Side-chain substitutions in a minibinder against a bacterial tetratricopeptide repeat protein

We start with a helical minibinder of 76 residues, which lays its opening loop and first helix along a bacterial tetratricopeptide repeat protein while its second and third helices close around a target loop.

The target sequence is: MSSDDEITREKAMVYFDRAYRRQMDGELGVAIELYKQSIATYPTAEAYTFLGWTYSLMGRIREAIEMCEKAIEVDPTYGNPYNDIGAYLIDQNKWQEAIPWLEKATAAPRYETRQFPYMNLGRAYQNLGQYKTAMQHYQQALTEEPFYLPAHWALTALLGKMS

The starting binder is: EIVLFDPKELMKMNPESRKKQKEVSKLFEELIKKGDKDVAIRLLKKLVKKYAGKNVEDDLSEDFSEIIKELKKELK

Predicted structure:
């Protein structure tokens, strides 16, 4: 990596950090432009992924998925965009379509929060009526992160329904 | 570092609940750092059972206040 690449990556990271802060403050339009500026400076999988997340907060799901696909093109080892596509497909009631994306997220080499795709696999299988399989995935989410509250709630609710 | 919620889930939470969630997360981390991971998990499961049927869009501020009291008691 050249010193010029290192400088442009640092500049892109400044835009990325500013975009994230604006997104968290609810200034979604400003965040979009700053994420785009980060990408124009030096494209990263993270910036594409977070741009997609910002689009999803505005209900622009097709654009959110498109950005996740761009993130995968930049770094196919990065797990977040696979999980996000799966989550967005679930929100569109496309449960069967979500599953292979979520499985890729669980297997991605660069991903530290595997409880999220396991939680989403549980949601997908539950909506497909495969309750035993859903429970197994919720339990796997808790193996990855024992403190993950939504998985506890989902597992408890599903157990009550099946009794 | 423990993860109680996905960042997307935190965005759905009302501001007061989100503020208290941050304190809950900090206190669980302190309990784990003290070496009491099994106690922390048992306390978490007890509180999940007590508050079954909740979700991130509910007002969780009182539930988190109760958890905060229990966690502080264990950290004495």
């Amino acid at each position: 990596m050249s010193s010029d690449d290192e400088i442009t990556r640092e500049k892109a990271m400044v835009y990325f950090d500013r975009a994230y802060r604006r997104q968290m403050d609810g200034e979604l339009g400003v965040a979009i432009e700053l994420y785009k500026q980060s990408i124009a400076t030096y494209p990263t999988a993270e910036a594409y992924t977070f741009l997609g997340w910002t689009y999803s907060l505005m209900g622009r799901i097709r654009e959110a998925i498109e950005m996740c696909e761009k993130a995968i093109e930049v770094d196919p080892t990065y797990g977040n965009p696979y999980n996000d596509i799966g989550a967005y497909l679930i929100d569109q009631n496309k449960w069967q379509e979500a599953i292979p994306w979520l499985e890729k997220a669980t297997a991605a080499p660069r991903y530290e929060t595997r409880q999220f795709p396991y939680m989403n696999l549980g949601r997908a299988y539950q909506n497909l009526g495969q309750y035993k399989t859903a429970m197994q995935h919720y339990q796997q989410a808790l193996t990855e992160e024992p403190f993950y509250l939504p998985a506890h709630w989902a597992l408890t609710a599903l157990l009550g329904k099946m009794s | 570092e423990i993860v109680l919620f996905d960042p997307k889930e935190l965005m759905k939470m009302n501001p007061e609940s989100r503020k208290k969630q941050k304190e809950v997360s900090k206190l669980f981390e302190e309990l784990i750092k003290k070496g009491d991971k099994d106690v922390a998990i048992r306390l978490l499961k007890k509180l999940v059972k007590k508050y079954a049927g909740k979700n991130v869009e509910d007002d969780l501020s009182e539930d988190f206040s109760e958890i905060i009291k229990e966690l502080k008691k264990e950290l004495k």

The target's F147 sits among the binder's I2, L4, F28, I32, A40, I41 and L44. Binder V3 and L4 make backbone hydrogen bonds to the target's E145 and L149, and binder F5 lies against the target's L149, P150 and W153. Nothing here is measured in a laboratory: structures and effects alike come from a model's prediction of the interface. Each step alters the working design, the best binder so far, and is compared with it.

We begin with N to A at position 55, which is predicted to leave stability about the same. Both side chains only graze the target's W153 from a binder loop, so there seems little to lose. We keep N55.

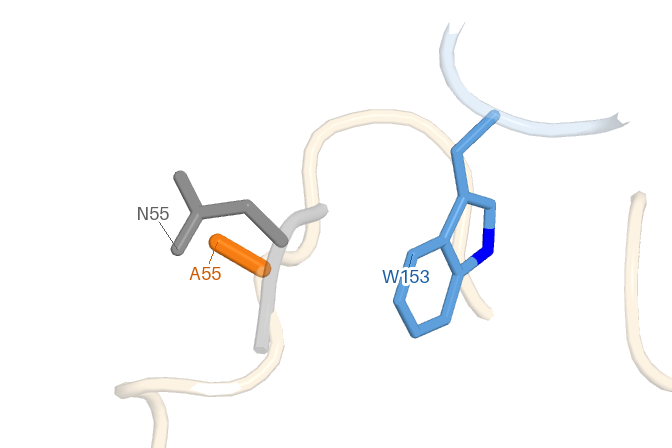
N to A at position 55 beside target W153, with the old side chain gray, the new one orange and target residues blue. Each close-up shows one of several predicted models, with close polar atoms joined by dashes; a bond that most other predictions lack is treated as absent in the text.

Next come F to M at position 5, F to Y at position 28 and L to V at position 60, together predicted to destabilize the complex. Binder M5 and Y28 keep the same partners, while V60 loses a faint touch on target W153. A flexible methionine or an added hydroxyl may suit these nonpolar contacts less well, but we cannot separate their effects.

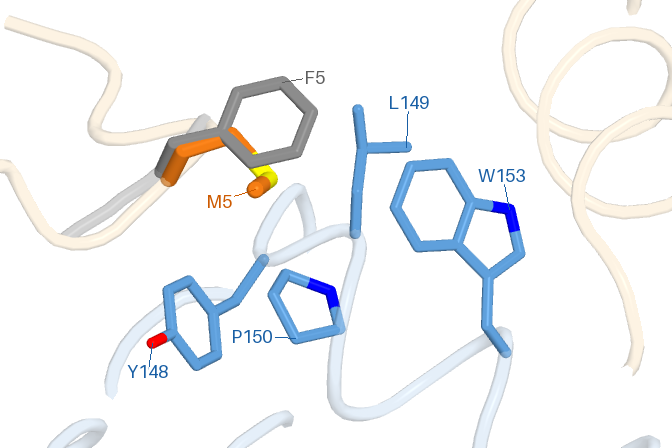
F to M at position 5, with target Y148, L149, P150 and W153.

With M to R at position 11, predicted stability hardly moves. Methionine in the first helix rests on target M24, whereas arginine only brushes target L57, suggesting that this packing is dispensable. M11 stays.

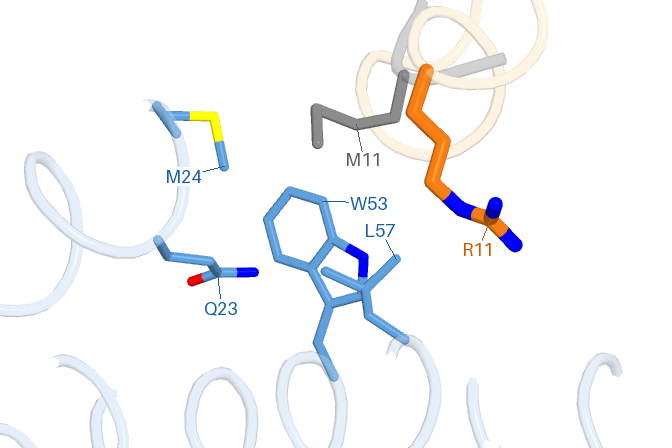
M to R at position 11, with target Q23, M24, W53 and L57.

In the same helix, K to G at position 8 is predicted to be roughly neutral. Glycine gives up a salt bridge to target D84 and nearly all contact with target W53 and Y88. Perhaps those contacts only just repay the cost of stripping water from the charges. We retain K8.

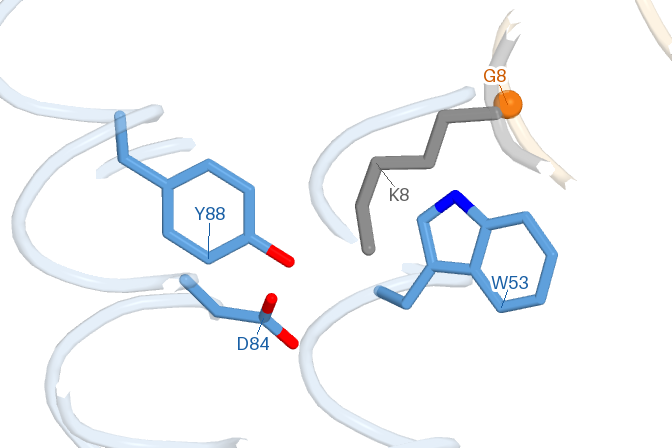
K to G at position 8, with target W53, D84 and Y88.

Now take D to S at position 6, which is predicted to stabilize the complex greatly. Both residues sit just ahead of the first helix and touch target F116, so the contacts alone do not explain the gain. Plausibly, a small neutral group is easier to bury against an aromatic ring than a carboxylate. This variant becomes the working design.

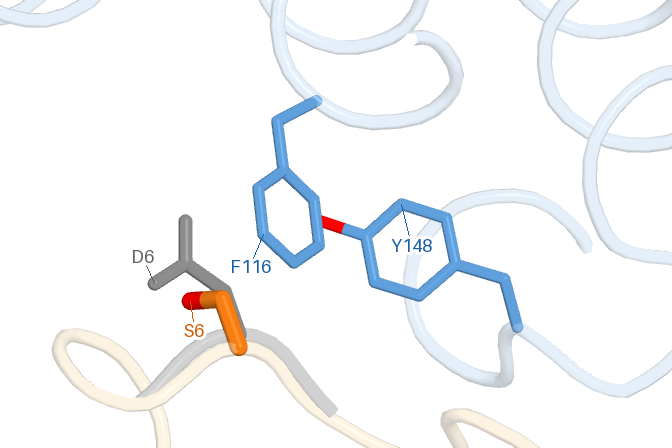
D to S at position 6, with target F116 and Y148.

The next step combines E to M at position 1, F to L at position 28 and L to N at position 44, and is predicted to destabilize the complex. Position 1 stays marginal, but binder L28 no longer holds target F147. In the third helix, N44 keeps that contact while losing target L149 and H152. Thinner hydrophobic packing is a likely cause.

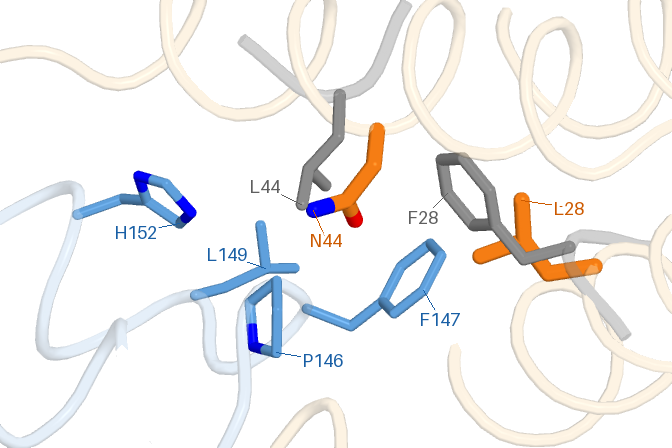
L to N at position 44 and F to L at position 28, with target P146, F147, L149 and H152.

For M to Y at position 11, R to E at position 18 and K to Y at position 54, the prediction is strong destabilization. Beforehand, binder M11 meets target M24 and W53, binder R18 skims target M24, and binder K54 leans on target W153. The variant cannot be placed reliably, so the cause remains open.

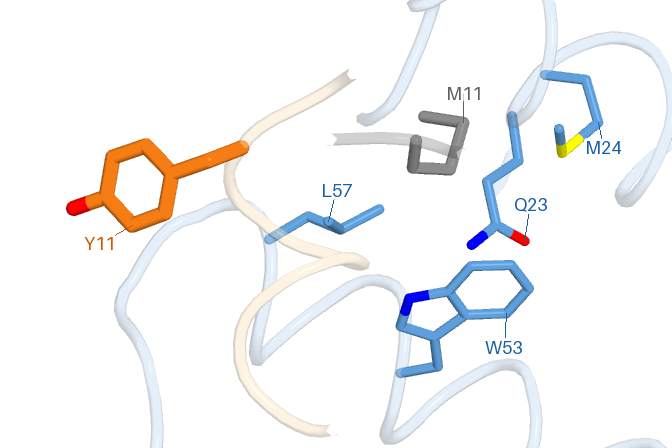
M to Y at position 11, overlaid on the working design's pose, with target Q23, M24, W53 and L57.

Changing K to E at position 8, E to R at position 9 and L to R at position 44 is predicted to destabilize the complex severely. No dependable arrangement emerges. The old contacts suggest possible repulsion from target D84, loss of a hydrogen bond to target Y148, and a charge forced against target F147.

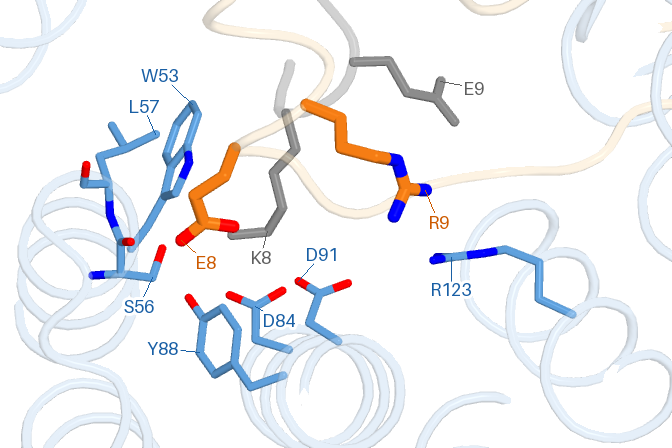
K to E at position 8 and E to R at position 9, overlaid on the working design's pose, with target residues including W53, D84, Y88 and R123.

Then we have I to R at position 2, P to F at position 7 and K to M at position 37, with a large predicted destabilization. In the working design, I2 and K37 touch target F147, and P7 fits against target W53 and F116. Charge at position 2 or bulk at position 7 could interfere, though the new geometry is uncertain.

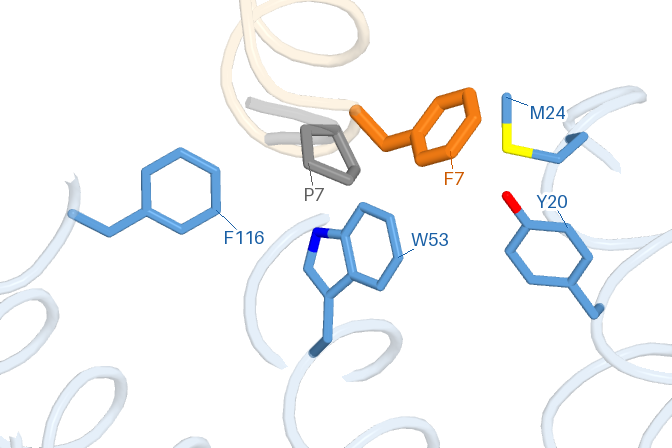
P to F at position 7, with target Y20, M24, W53 and F116.

Together, E to R at position 9, F to W at position 28 and I to R at position 41 are predicted to destabilize the complex sharply. The model finds no trustworthy placement. Since binder F28 and I41 both flank target F147, a larger ring and a charge may disrupt that pocket, and the hydrogen bond from binder E9 is also at risk.

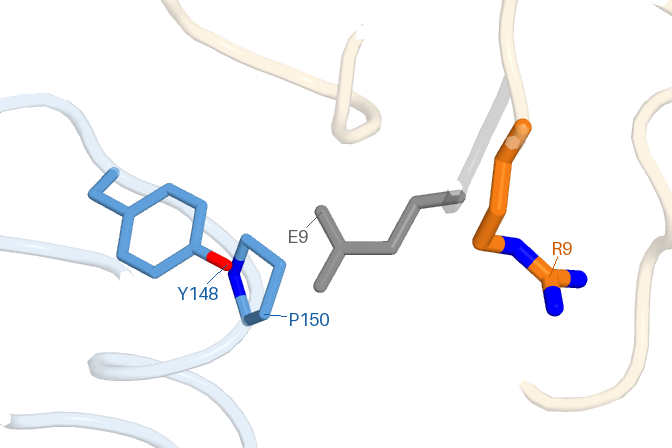
E to R at position 9, with target Y148 and P150.

Consider F to I at position 5, S to L at position 6 and F to R at position 28. The predicted complex is far less stable, and its new contacts cannot be read. Packing against target W153, F116 and F147 could all suffer at once.

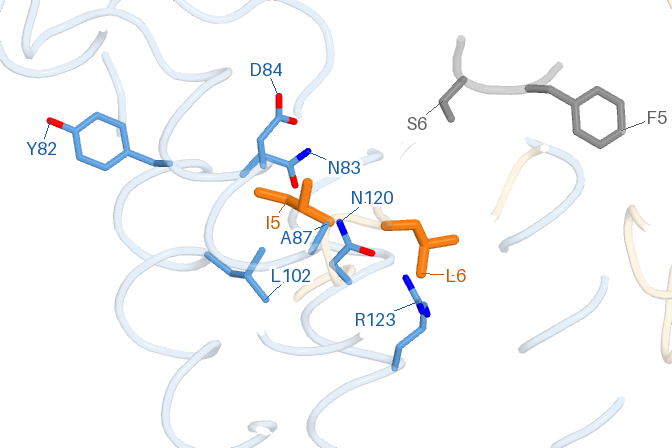
F to I at position 5 and S to L at position 6, overlaid on the working design's pose, with target residues including Y82, D84, N120 and R123.

On its own, I to A at position 2 is predicted to destabilize the complex greatly. Alanine still reaches target F147, but binder L4 loses its contact with that ring. The larger isoleucine apparently both covers the ring and helps position the opening loop.

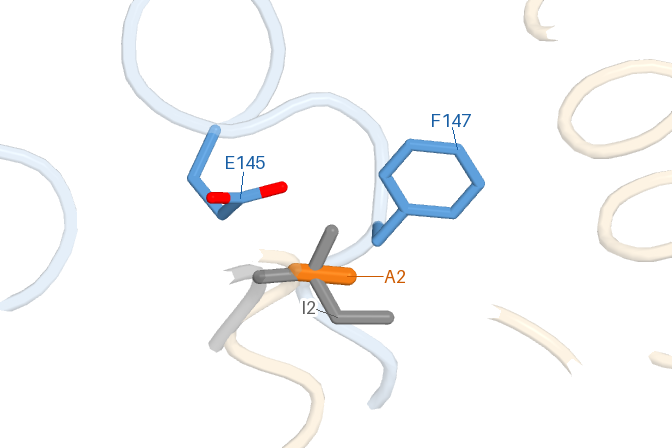
I to A at position 2, with target E145 and F147.

When we change L to V at position 4, F to V at position 5 and K to H at position 8, strong destabilization is predicted. The binder's placement becomes unclear. Short, branched valines may fail to cover target F147, L149 and W153, or may disturb the backbone hydrogen bond at position 4.

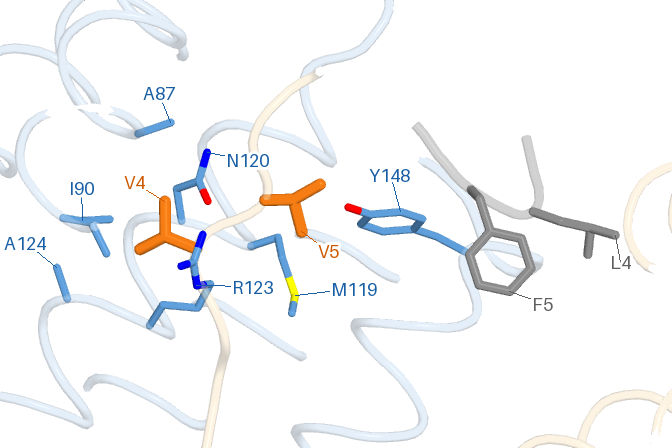
F to V at position 5 and L to V at position 4, overlaid on the working design's pose, with target residues including M119, R123 and Y148.

Another step brings F to Y at position 28, I to E at position 32 and E to N at position 57, and is predicted to destabilize the complex. Binder Y28 stays on target F147, binder E32 scarcely reaches it, and position 57 has no lasting contact either way. Added polarity around the ring probably costs something.

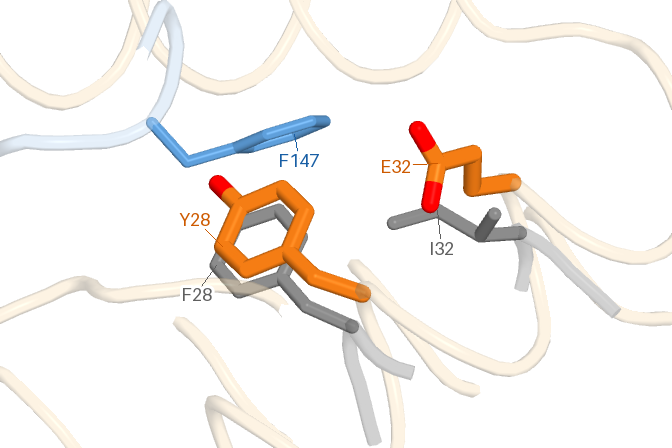
F to Y at position 28 and I to E at position 32, with target F147.

We turn to E to K at position 1, F to W at position 5 and S to P at position 6, which are predicted to destabilize the complex heavily. The model cannot settle on how this variant sits. Binder E1 only grazes target E145 beforehand, so the likelier causes are tryptophan crowding target L149, P150 and W153, or proline constraining the loop beside target F116.

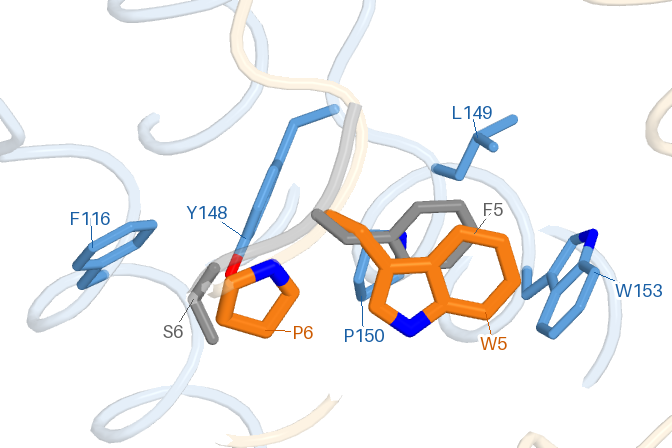
F to W at position 5 and S to P at position 6, with target F116, Y148, L149, P150 and W153.

The substitutions L to M at position 4, Y to T at position 51 and K to V at position 54 are predicted to stabilize the complex. Binder M4 preserves leucine's packing and backbone hydrogen bond. Where tyrosine only grazes target W153, T51 in the third helix packs against it and forms a hydrogen bond, while binder V54 keeps contact with the same ring. Binder L47 replaces L44 against target L149, and packing on target E145 and H152 thins. The new hydrogen bond may help, but none of these substitutions is tested alone. All three are carried forward.

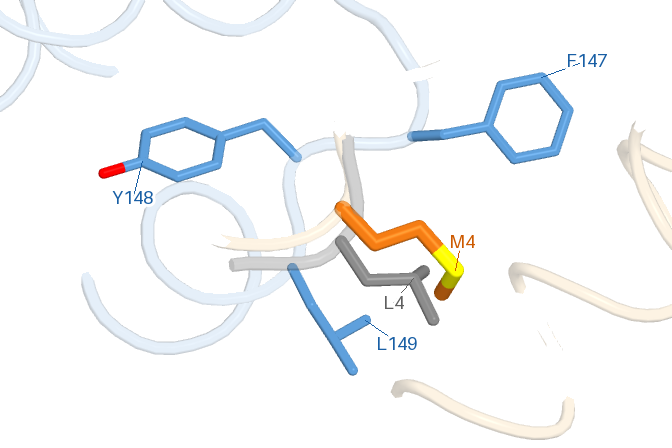
L to M at position 4, with target F147, Y148 and L149.

This gives the best design overall, which differs from the start by M4, S6, T51 and V54 and is predicted to form a far more stable complex.

The final binder is: EIVMFSPKELMKMNPESRKKQKEVSKLFEELIKKGDKDVAIRLLKKLVKKTAGVNVEDDLSEDFSEIIKELKKELK

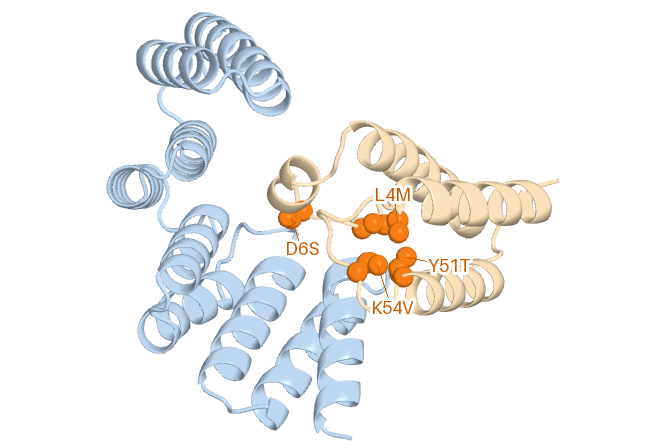
The whole final complex, with the target pale blue, the binder pale orange and the side chains that differ from the start as orange spheres.

So what does this target want from a binder? The predictions favor a nonpolar pocket around target F147, built from binder positions 2, 4, 28, 32, 41 and 44, with isoleucine much preferred to alanine at position 2. They favor an opening loop that keeps its backbone hydrogen bonds, with phenylalanine at position 5 and, most clearly, small, neutral serine rather than aspartate at position 6. Beside target W153, threonine at position 51 and valine at position 54 do well in combination with methionine at position 4. Positions 8 and 11 look more forgiving, tolerating glycine and arginine respectively.

The predictions argue against charged or more polar side chains in the pocket, against replacing binder F5 or F28, and against disturbing binder P7 or reversing the charge of E9. Those warnings come from combined substitutions, so each is less certain than the lessons at positions 2 and 6.